# Side-chain preferences of a nanobody designed against a TetR family regulator

The target was a TetR family transcriptional regulator from Gammaproteobacteria, with the sequence: MTTQSQESRRIVASLAHRVGPNADSARIAQALATTLQDMDAALAPIIGNQGVVALYRRSLHLCTARHPQFAATCASVPASMDVLALGSVLVEQSDADALLFSEVMLTIFYELLTTLIGPSLTARLLRDVWGPSLSDTPSQEISP

The starting binder was a nanobody (VHH), with the sequence: EVQLVESGGGLVQAGGSLRLSCVASGIDVENGIIAWYRQPPGNERDWVATIFSEFTNYADSVKGRFTVSRDNAKNTLYLQMNSLEPEDTATYYCWDFMNDIWGQGTLVTVSS

In silico complex, binder last:
């Protein structure tokens, strides 16, 4: 079991938490957009806006290559990381397809970031992207 | 028609230095996203370092010993390798992130 496999599970869990039970494609699209915005905020100060856009564009390409059923979806999404345009494309999909696409996109994005800047920095920069989603559960503990 | 050609490898004693070159064509290294990888004998390719725009980062095993740089006029990236160790023995590749293109590699052998 590698760190990458564990991180894939965290990505899926974080998205599931943001989406909630019985989500439709519109809710899934909002969750993906929020996650991408959080990733942009965490990454852009370190790798620059161009680096984030490059990761996004490459992720769309690999999504199509690995999952040809998303070719039309990926072709409809602008390469400029326009989360509103992405949301508009996803709301036209079935709920199952919107969720799978979102999970695949985020997983590929994480993998590409790891190949580009290494696993340690990737995990550190994205810790709060996954952590707030997972740690926003029950009341926090009170110090003495 | 993106091509990357590595050179500068060779045999060097431990503690020595080498500078590797990666000459690009079909892309502009100034605006490219390019990484160095290495493949030790009998092993998988390992990430070494990445440079693009003002960003650089290095694998923990090479931090402080290796430096990436570029010469935009020559469309070339460099990997300066200092304080070489036998564990640095590998074929070194440059890789273009956007086009998924690898160079042919250059062999570095570090003798003890």
């Amino acid at each position: 079991m590698t760190t990458q496999s564990q991180e894939s599970r965290r990505i899926v869990a974080s998205l599931a938490h943001r989406v909630g039970p019985n989500a439709d494609s519109a809710r899934i699209a909002q969750a993906l957009a929020t996650t991408l915005q959080d990733m942009d905020a965490a990454l852009a100060p370190i790798i620059g806006n161009q680096g984030v856009v490059a990761l996004y564009r490459r992720s769309l390409h690999l999504c199509t290559a690995r999952h040809p059923q998303f070719a039309a979806t990926c072709a409809s999404v602008p390469a400029s990381m326009d989360v509103l345009a992405l949301g508009s494309v996803l709301v036209e999909q079935s709920d199952a397809d919107a969720l799978l696409f979102s999970e695949v996109m985020l997983t590929i994005f994480y993998e590409l970031l790891t190949t580009l800047i290494g696993p340690s920095l990737t995990a550190r920069l994205l810790r709060d992207v996954w952590g707030p989603s997972l740690s926003d559960t029950p009341s926090q503990e009170i110090s003495p | 028609e993106v091509q990357l050609v590595e050179s500068g490898g060779g045999l060097v004693q431990a503690g020595g230095s080498l500078r590797l070159s990666c000459v690009a064509s079909g892309i502009d290294v100034e605006n490219g996203i390019i990484a160095w990888y290495r493949q030790p004998p009998g092993n998988e390719r390992d990430w070494v370092a990445t440079i693009f725009s003002e960003f650089t980062n290095y694998a923990d095993s090479v931090k402080g010993r290796f430096t990436v740089s570029r010469d935009n006029a020559k469309n070339t990236l460099y990997l300066q390798m200092n304080s070489l160790e036998p564990e640095d023995t590998a074929t070194y590749y440059c890789w273009d992130f956007m086009n998924d293109i690898w160079g042919q590699g250059t062999l570095v052998t570090v003798s003890s």

The site was largely helical. Target residues Ile46, Ile47, Leu55, Leu112, Leu116, Ile117 and Leu121 formed a hydrophobic surface, accompanied by the small Gly51 and Ala54, the polar Gln50 and Thr115, and the basic Arg57 and Arg58. The nanobody engaged it through its three complementarity-determining regions (CDRs) and framework residues Tyr37 and Trp47. Numbering is sequential along each chain and follows no antibody scheme.

All structures and binding effects were computational predictions, plausible but unmeasured. Each variant was built on and compared with the best design so far, termed the incumbent.

## 1. Phe55→Glu/Met98→Phe

Binder Phe55, in CDR2, lay against target Ile46, Ile47, Ile117 and Leu121, while Met98, in CDR3, touched target Ala54. With both replaced, predicted binding went down sharply.

No reliable pose emerged. A carboxylate among aliphatic side chains would probably be costly, and a rigid ring at position 98 might fit poorly, but the two effects could not be separated.

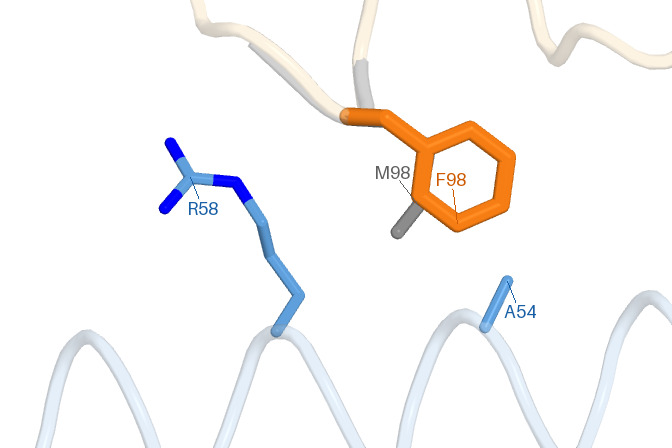
Met98→Phe, overlaid on the earlier pose near target Ala54 and Arg58, with the old side chain gray, the new one orange and target residues blue. These views use one predicted model apiece and draw its polar contacts as dashes; the text follows the consensus of the predictions, so the two can differ.

## 2. Asp100→Asn

Asp100, in the binder's CDR3, formed a salt bridge with target Arg58. The predicted effect of Asp100→Asn on binding, judged against the incumbent, was a large reduction.

The variant could not be placed with confidence. Because asparagine keeps roughly the shape of aspartate without its charge, the result suggested that attraction to the arginine mattered.

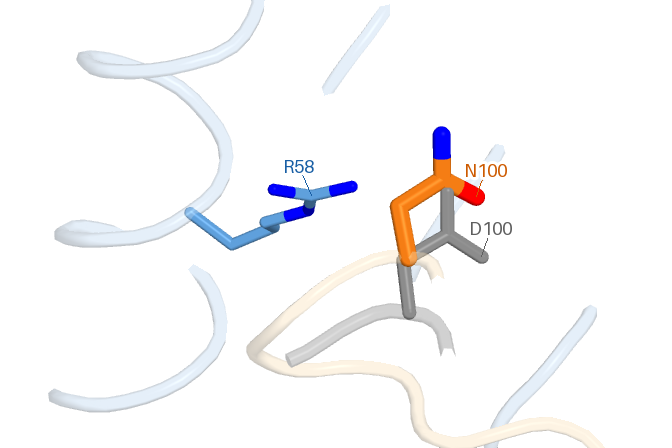
Asp100→Asn beside target Arg58.

## 3. Phe55→Met

Methionine replaced binder Phe55, whose ring contacted target Ile46, Ile47, Ile117 and Leu121. When placed in the incumbent, this substitution shifted modelled binding unfavorably.

The new contacts were uncertain. Hydrophobicity alone was apparently insufficient, perhaps because a slender, flexible chain covers this patch less well than a ring.

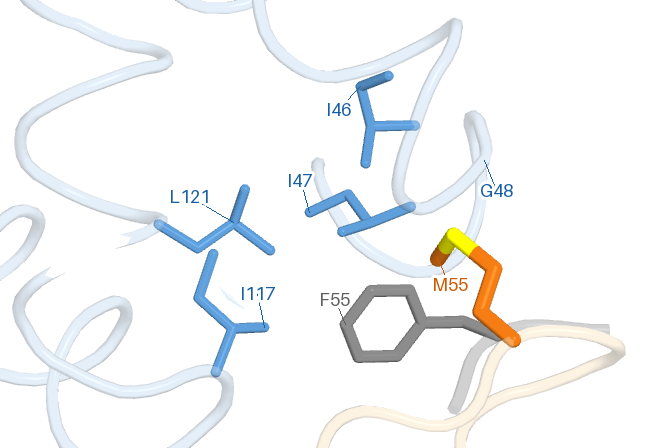
Phe55→Met, overlaid on the earlier pose among target Ile46, Ile47, Ile117 and Leu121.

## 4. Phe97→Tyr

Binder Phe97, in CDR3, nestled among target Ala54, Leu55, Arg58, Leu112 and Leu116, and its backbone hydrogen-bonded to Arg58. In the Phe97→Tyr variant, the computed association was much weaker than in the incumbent.

No dependable complex was obtained. Tyrosine adds only a hydroxyl, which may have lacked room or a hydrogen-bonding partner in this leucine-lined pocket.

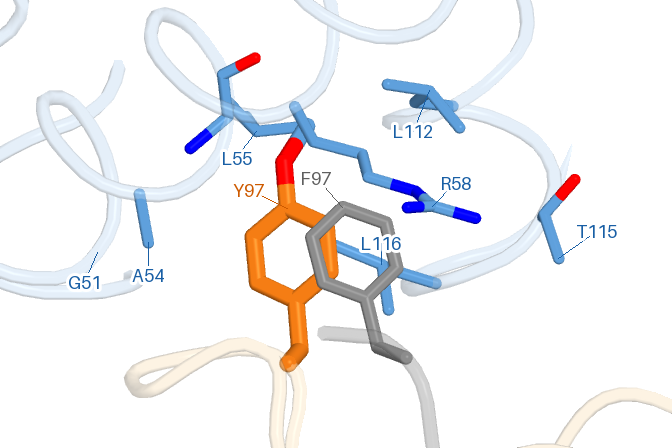
Phe97→Tyr amid target Ala54, Leu55, Arg58, Leu112 and Leu116.

## 5. Phe52→Asp

Binder Phe52, in CDR2, rested on target Ile47, Gly51 and Leu116. With aspartate introduced, the predicted affinity fell steeply.

The binding geometry was unresolved. Aspartate would presumably give up nonpolar contact and shed water without finding a compensating charge.

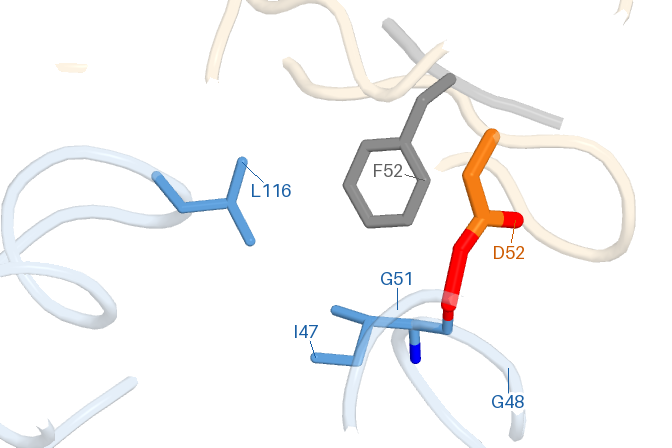
Phe52→Asp near target Ile47, Gly51 and Leu116.

## 6. Phe52→Trp

The same binder ring, facing target Ile47, Gly51 and Leu116, was enlarged to tryptophan. Predicted binding went down.

Although no trustworthy pose was available, the loss was milder than with aspartate. The indole may have preserved useful hydrophobic character while being too bulky so near the target helix.

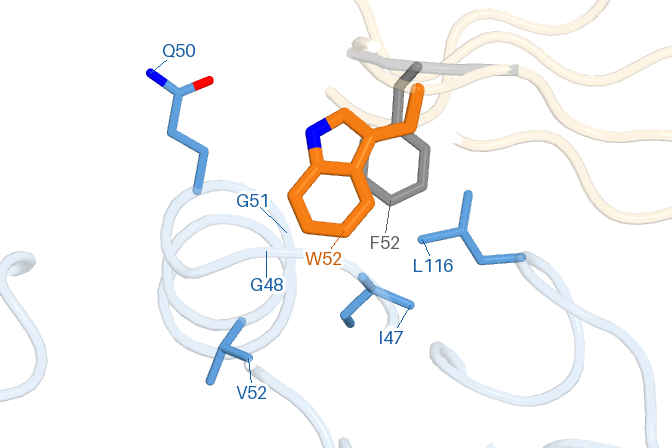
Phe52→Trp, overlaid on the earlier pose near target Ile47, Gln50, Gly51 and Leu116.

## 7. Ile33→Arg/Asp100→Arg

Binder Ile33, in CDR1, touched target Leu116, and binder Asp100 paired with target Arg58. The effect of changing both to arginine was a large reduction in computed binding.

The variant had no well-defined placement. One substitution would bring charge against a leucine and the other would set like charges together, so either could have been responsible.

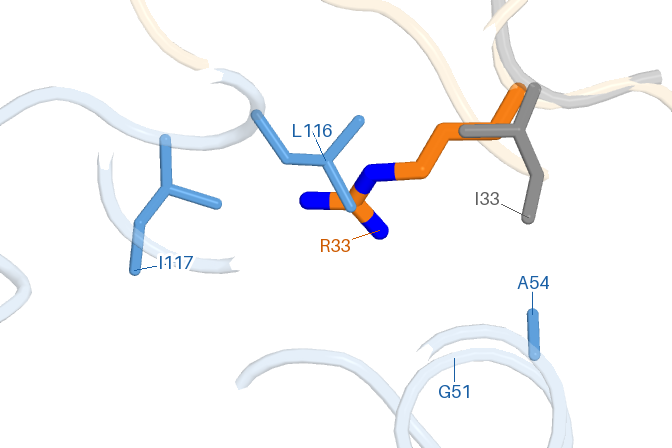
Ile33→Arg, overlaid on the earlier pose with target Gly51, Ala54, Leu116 and Ile117.

## 8. Trp95→Tyr

Trp95, in the binder's CDR3, leaned against target Thr115. Tyrosine, when placed there in the incumbent, caused a large unfavorable shift in predicted binding.

Its contacts could not be assigned, and the modest original contact did not readily explain so large a loss. The indole may also have supported the conformation of CDR3.

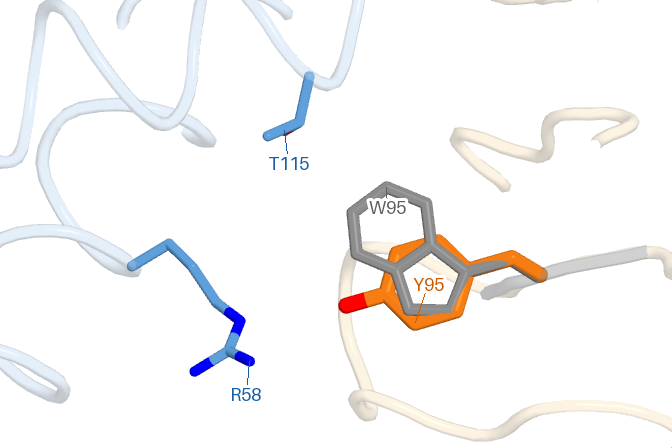
Trp95→Tyr, overlaid on the earlier pose beside target Arg58 and Thr115.

## 9. Met98→Glu

Glutamate replaced binder Met98, which touched target Ala54. In this variant, the modelled association was stronger than in the incumbent, and Glu98 was carried forward.

Glu98 retained the Ala54 contact and added a salt bridge to target Arg57. Elsewhere, binder Trp47 gained a hydrogen bond to the backbone of target Leu116. Glutamate probably suited the position because its methylenes preserved packing while its carboxylate reached the arginine.

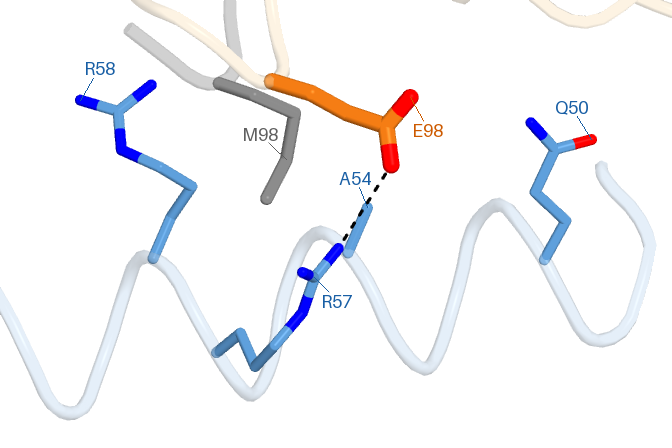
Met98→Glu with target Gln50, Ala54, Arg57 and Arg58.

## 10. Phe52→Tyr

Binder Phe52 still met target Ile47, Gly51 and Leu116 in the new incumbent. With tyrosine introduced, the expected affinity fell sharply.

No convincing pose was found. Together with the aspartate and tryptophan results, this suggested a position intolerant of added polarity or bulk.

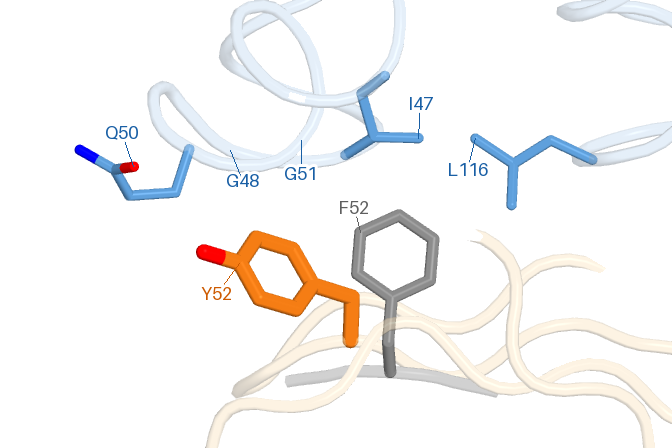
Phe52→Tyr near target Ile47, Gln50, Gly51 and Leu116.

## 11. Asp100→Gly

Glycine removed the binder side chain that formed the salt bridge with target Arg58. Computed binding went down by a wide margin.

The resulting interface was uncertain. Glycine might have loosened CDR3, but loss of negative charge was the simpler explanation, since it also accounted for the asparagine result.

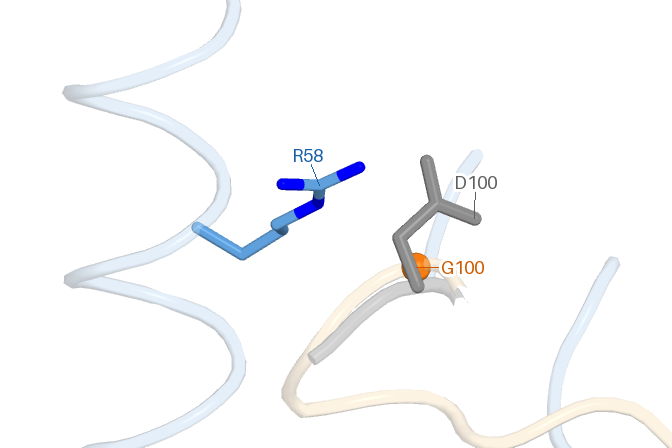
Asp100→Gly beside target Arg58.

## 12. Phe52→Ile

Isoleucine replaced the binder ring lying against target Ile47, Gly51 and Leu116. The predicted effect on binding, judged against the incumbent, was an improvement, and Ile52 was retained alongside Glu98.

Ile52 contacted target Ile47 and Leu116 but no longer Gly51, so additional contacts did not explain the gain. A compact, wholly nonpolar side chain may simply have fitted more comfortably, consistent with the losses for aspartate, tryptophan and tyrosine.

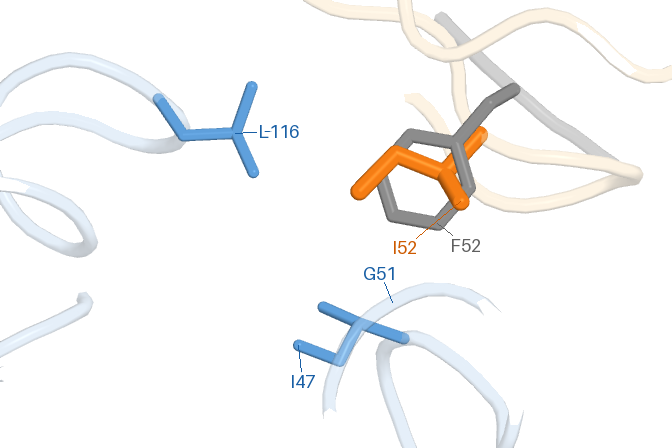
Phe52→Ile with target Ile47, Gly51 and Leu116.

## 13. Asn31→Ser

In the incumbent, the backbone of CDR1 residue Asn31 hydrogen-bonded to target Gln50. Serine at this position left modelled binding about where it was, and the substitution was not adopted.

Ser31 made the same hydrogen bond. An interaction through the main chain presumably depended little on which small polar side chain was attached.

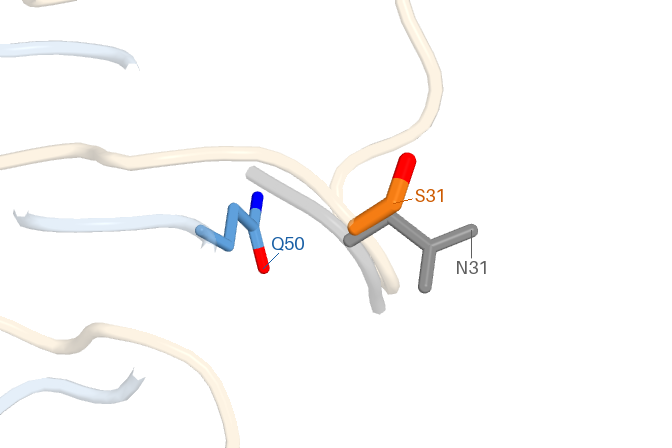
Asn31→Ser beside target Gln50.

## 14. Glu54→Ser/Asn57→Phe

Both positions lay in the binder's CDR2. Glu54 had no persistent target contact, whereas Asn57 hydrogen-bonded to the backbone of target Ile117 and touched Leu121. In the double variant, the predicted association was stronger than in the incumbent, and both substitutions were kept.

Ser54 likewise made no lasting contact. Phe57 gave up the hydrogen bond but spread across target Ile46, Ile47, Ile117 and Leu121. Binder Phe55 lost its contacts with the last two, and binder Trp47 gained packing against target Leu116. Burial of nonpolar surface by the new ring was a plausible cause, although neither substitution was tested alone.

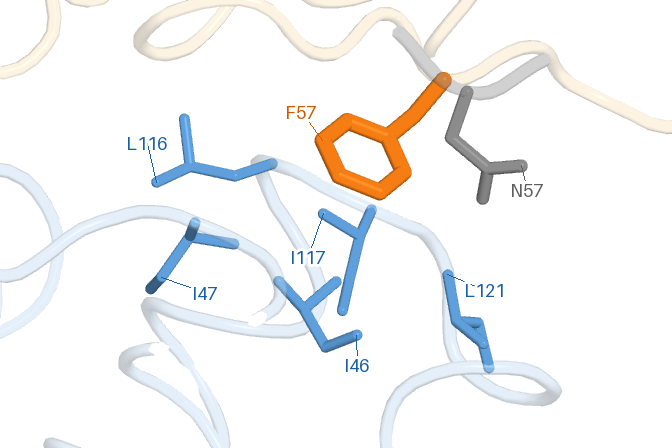
Asn57→Phe among target Ile46, Ile47, Leu116, Ile117 and Leu121.

## 15. Thr50→Gln

Binder Thr50, in CDR2, sat against target Leu116 and hydrogen-bonded to its backbone. With glutamine introduced, the computed affinity fell greatly.

The variant could not be positioned reliably. Glutamine can also form hydrogen bonds, but it was probably too long to reproduce threonine's close approach.

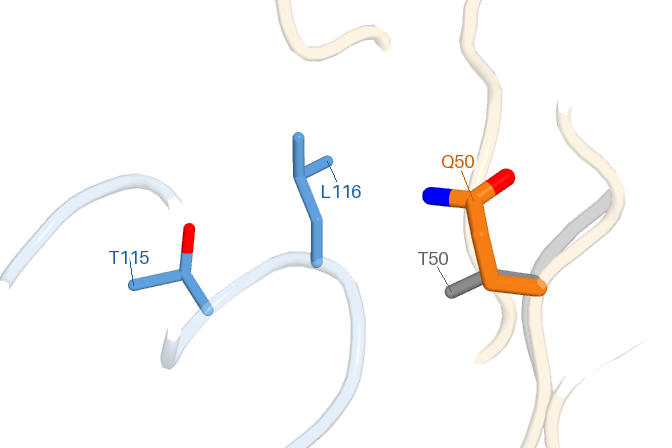
Thr50→Gln beside target Thr115 and Leu116.

## 16. Thr50→Met/Glu98→Asp

Binder Thr50 engaged target Leu116 through packing and a backbone hydrogen bond, while binder Glu98 touched target Ala54 and paired with Arg57. On their replacement by methionine and aspartate, predicted binding went down severely.

No credible geometry resulted. Methionine is longer than threonine and lacks its hydroxyl, and aspartate might fall short of Arg57. The glutamine result made position 50 a likely contributor, but the effect of Asp98 remained unknown.

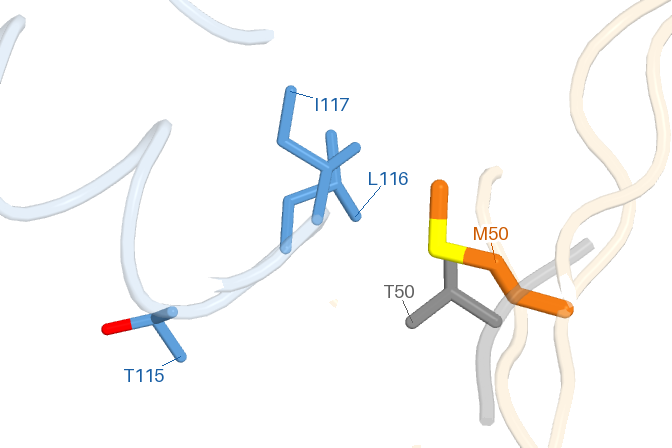
Thr50→Met near target Thr115, Leu116 and Ile117.

## The resulting design and the preferences of the site

The best design carried Phe52→Ile/Glu54→Ser/Asn57→Phe/Met98→Glu. Its interface was modelled with confidence, and it was predicted to bind far better than the starting nanobody.

Its sequence was: EVQLVESGGGLVQAGGSLRLSCVASGIDVENGIIAWYRQPPGNERDWVATIISSFTFYADSVKGRFTVSRDNAKNTLYLQMNSLEPEDTATYYCWDFENDIWGQGTLVTVSS

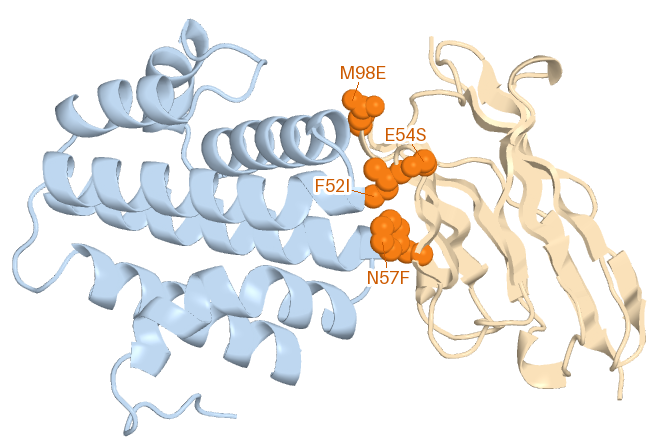
The final complex, with the target pale blue, the binder pale orange and side chains that differ from the start as orange spheres.

The predictions favored nonpolar binder side chains matched in size to the hydrophobic surface. Phe97 occupied the pocket by target Leu55, Leu112 and Leu116, Ile33 met target Leu116, and the compact Ile52 finally touched only target Ile47. Binder Phe57 covered target Ile46, Ile47, Ile117 and Leu121, with Phe55 alongside on target Pro45 and Ile46. Binder Trp95 rested on target Thr115.

The favored polar groups had specific partners. Binder Tyr37 hydrogen-bonded to the target backbone at Thr115, and Trp47 and Thr50 did so at Leu116, although the two framework residues were never varied. Acidic binder residues Glu98 and Asp100 paired with target Arg57 and Arg58, respectively.

The predictions argued against adding a hydroxyl to the binder's rings at 52 or 97, placing charge or extra bulk at 52, lengthening Thr50, exchanging Phe55 for methionine or Trp95 for tyrosine, and removing the negative charge at 100. Overall, they favored close nonpolar packing over the hydrophobic patch, with carboxylates placed where they could reach the target's arginines.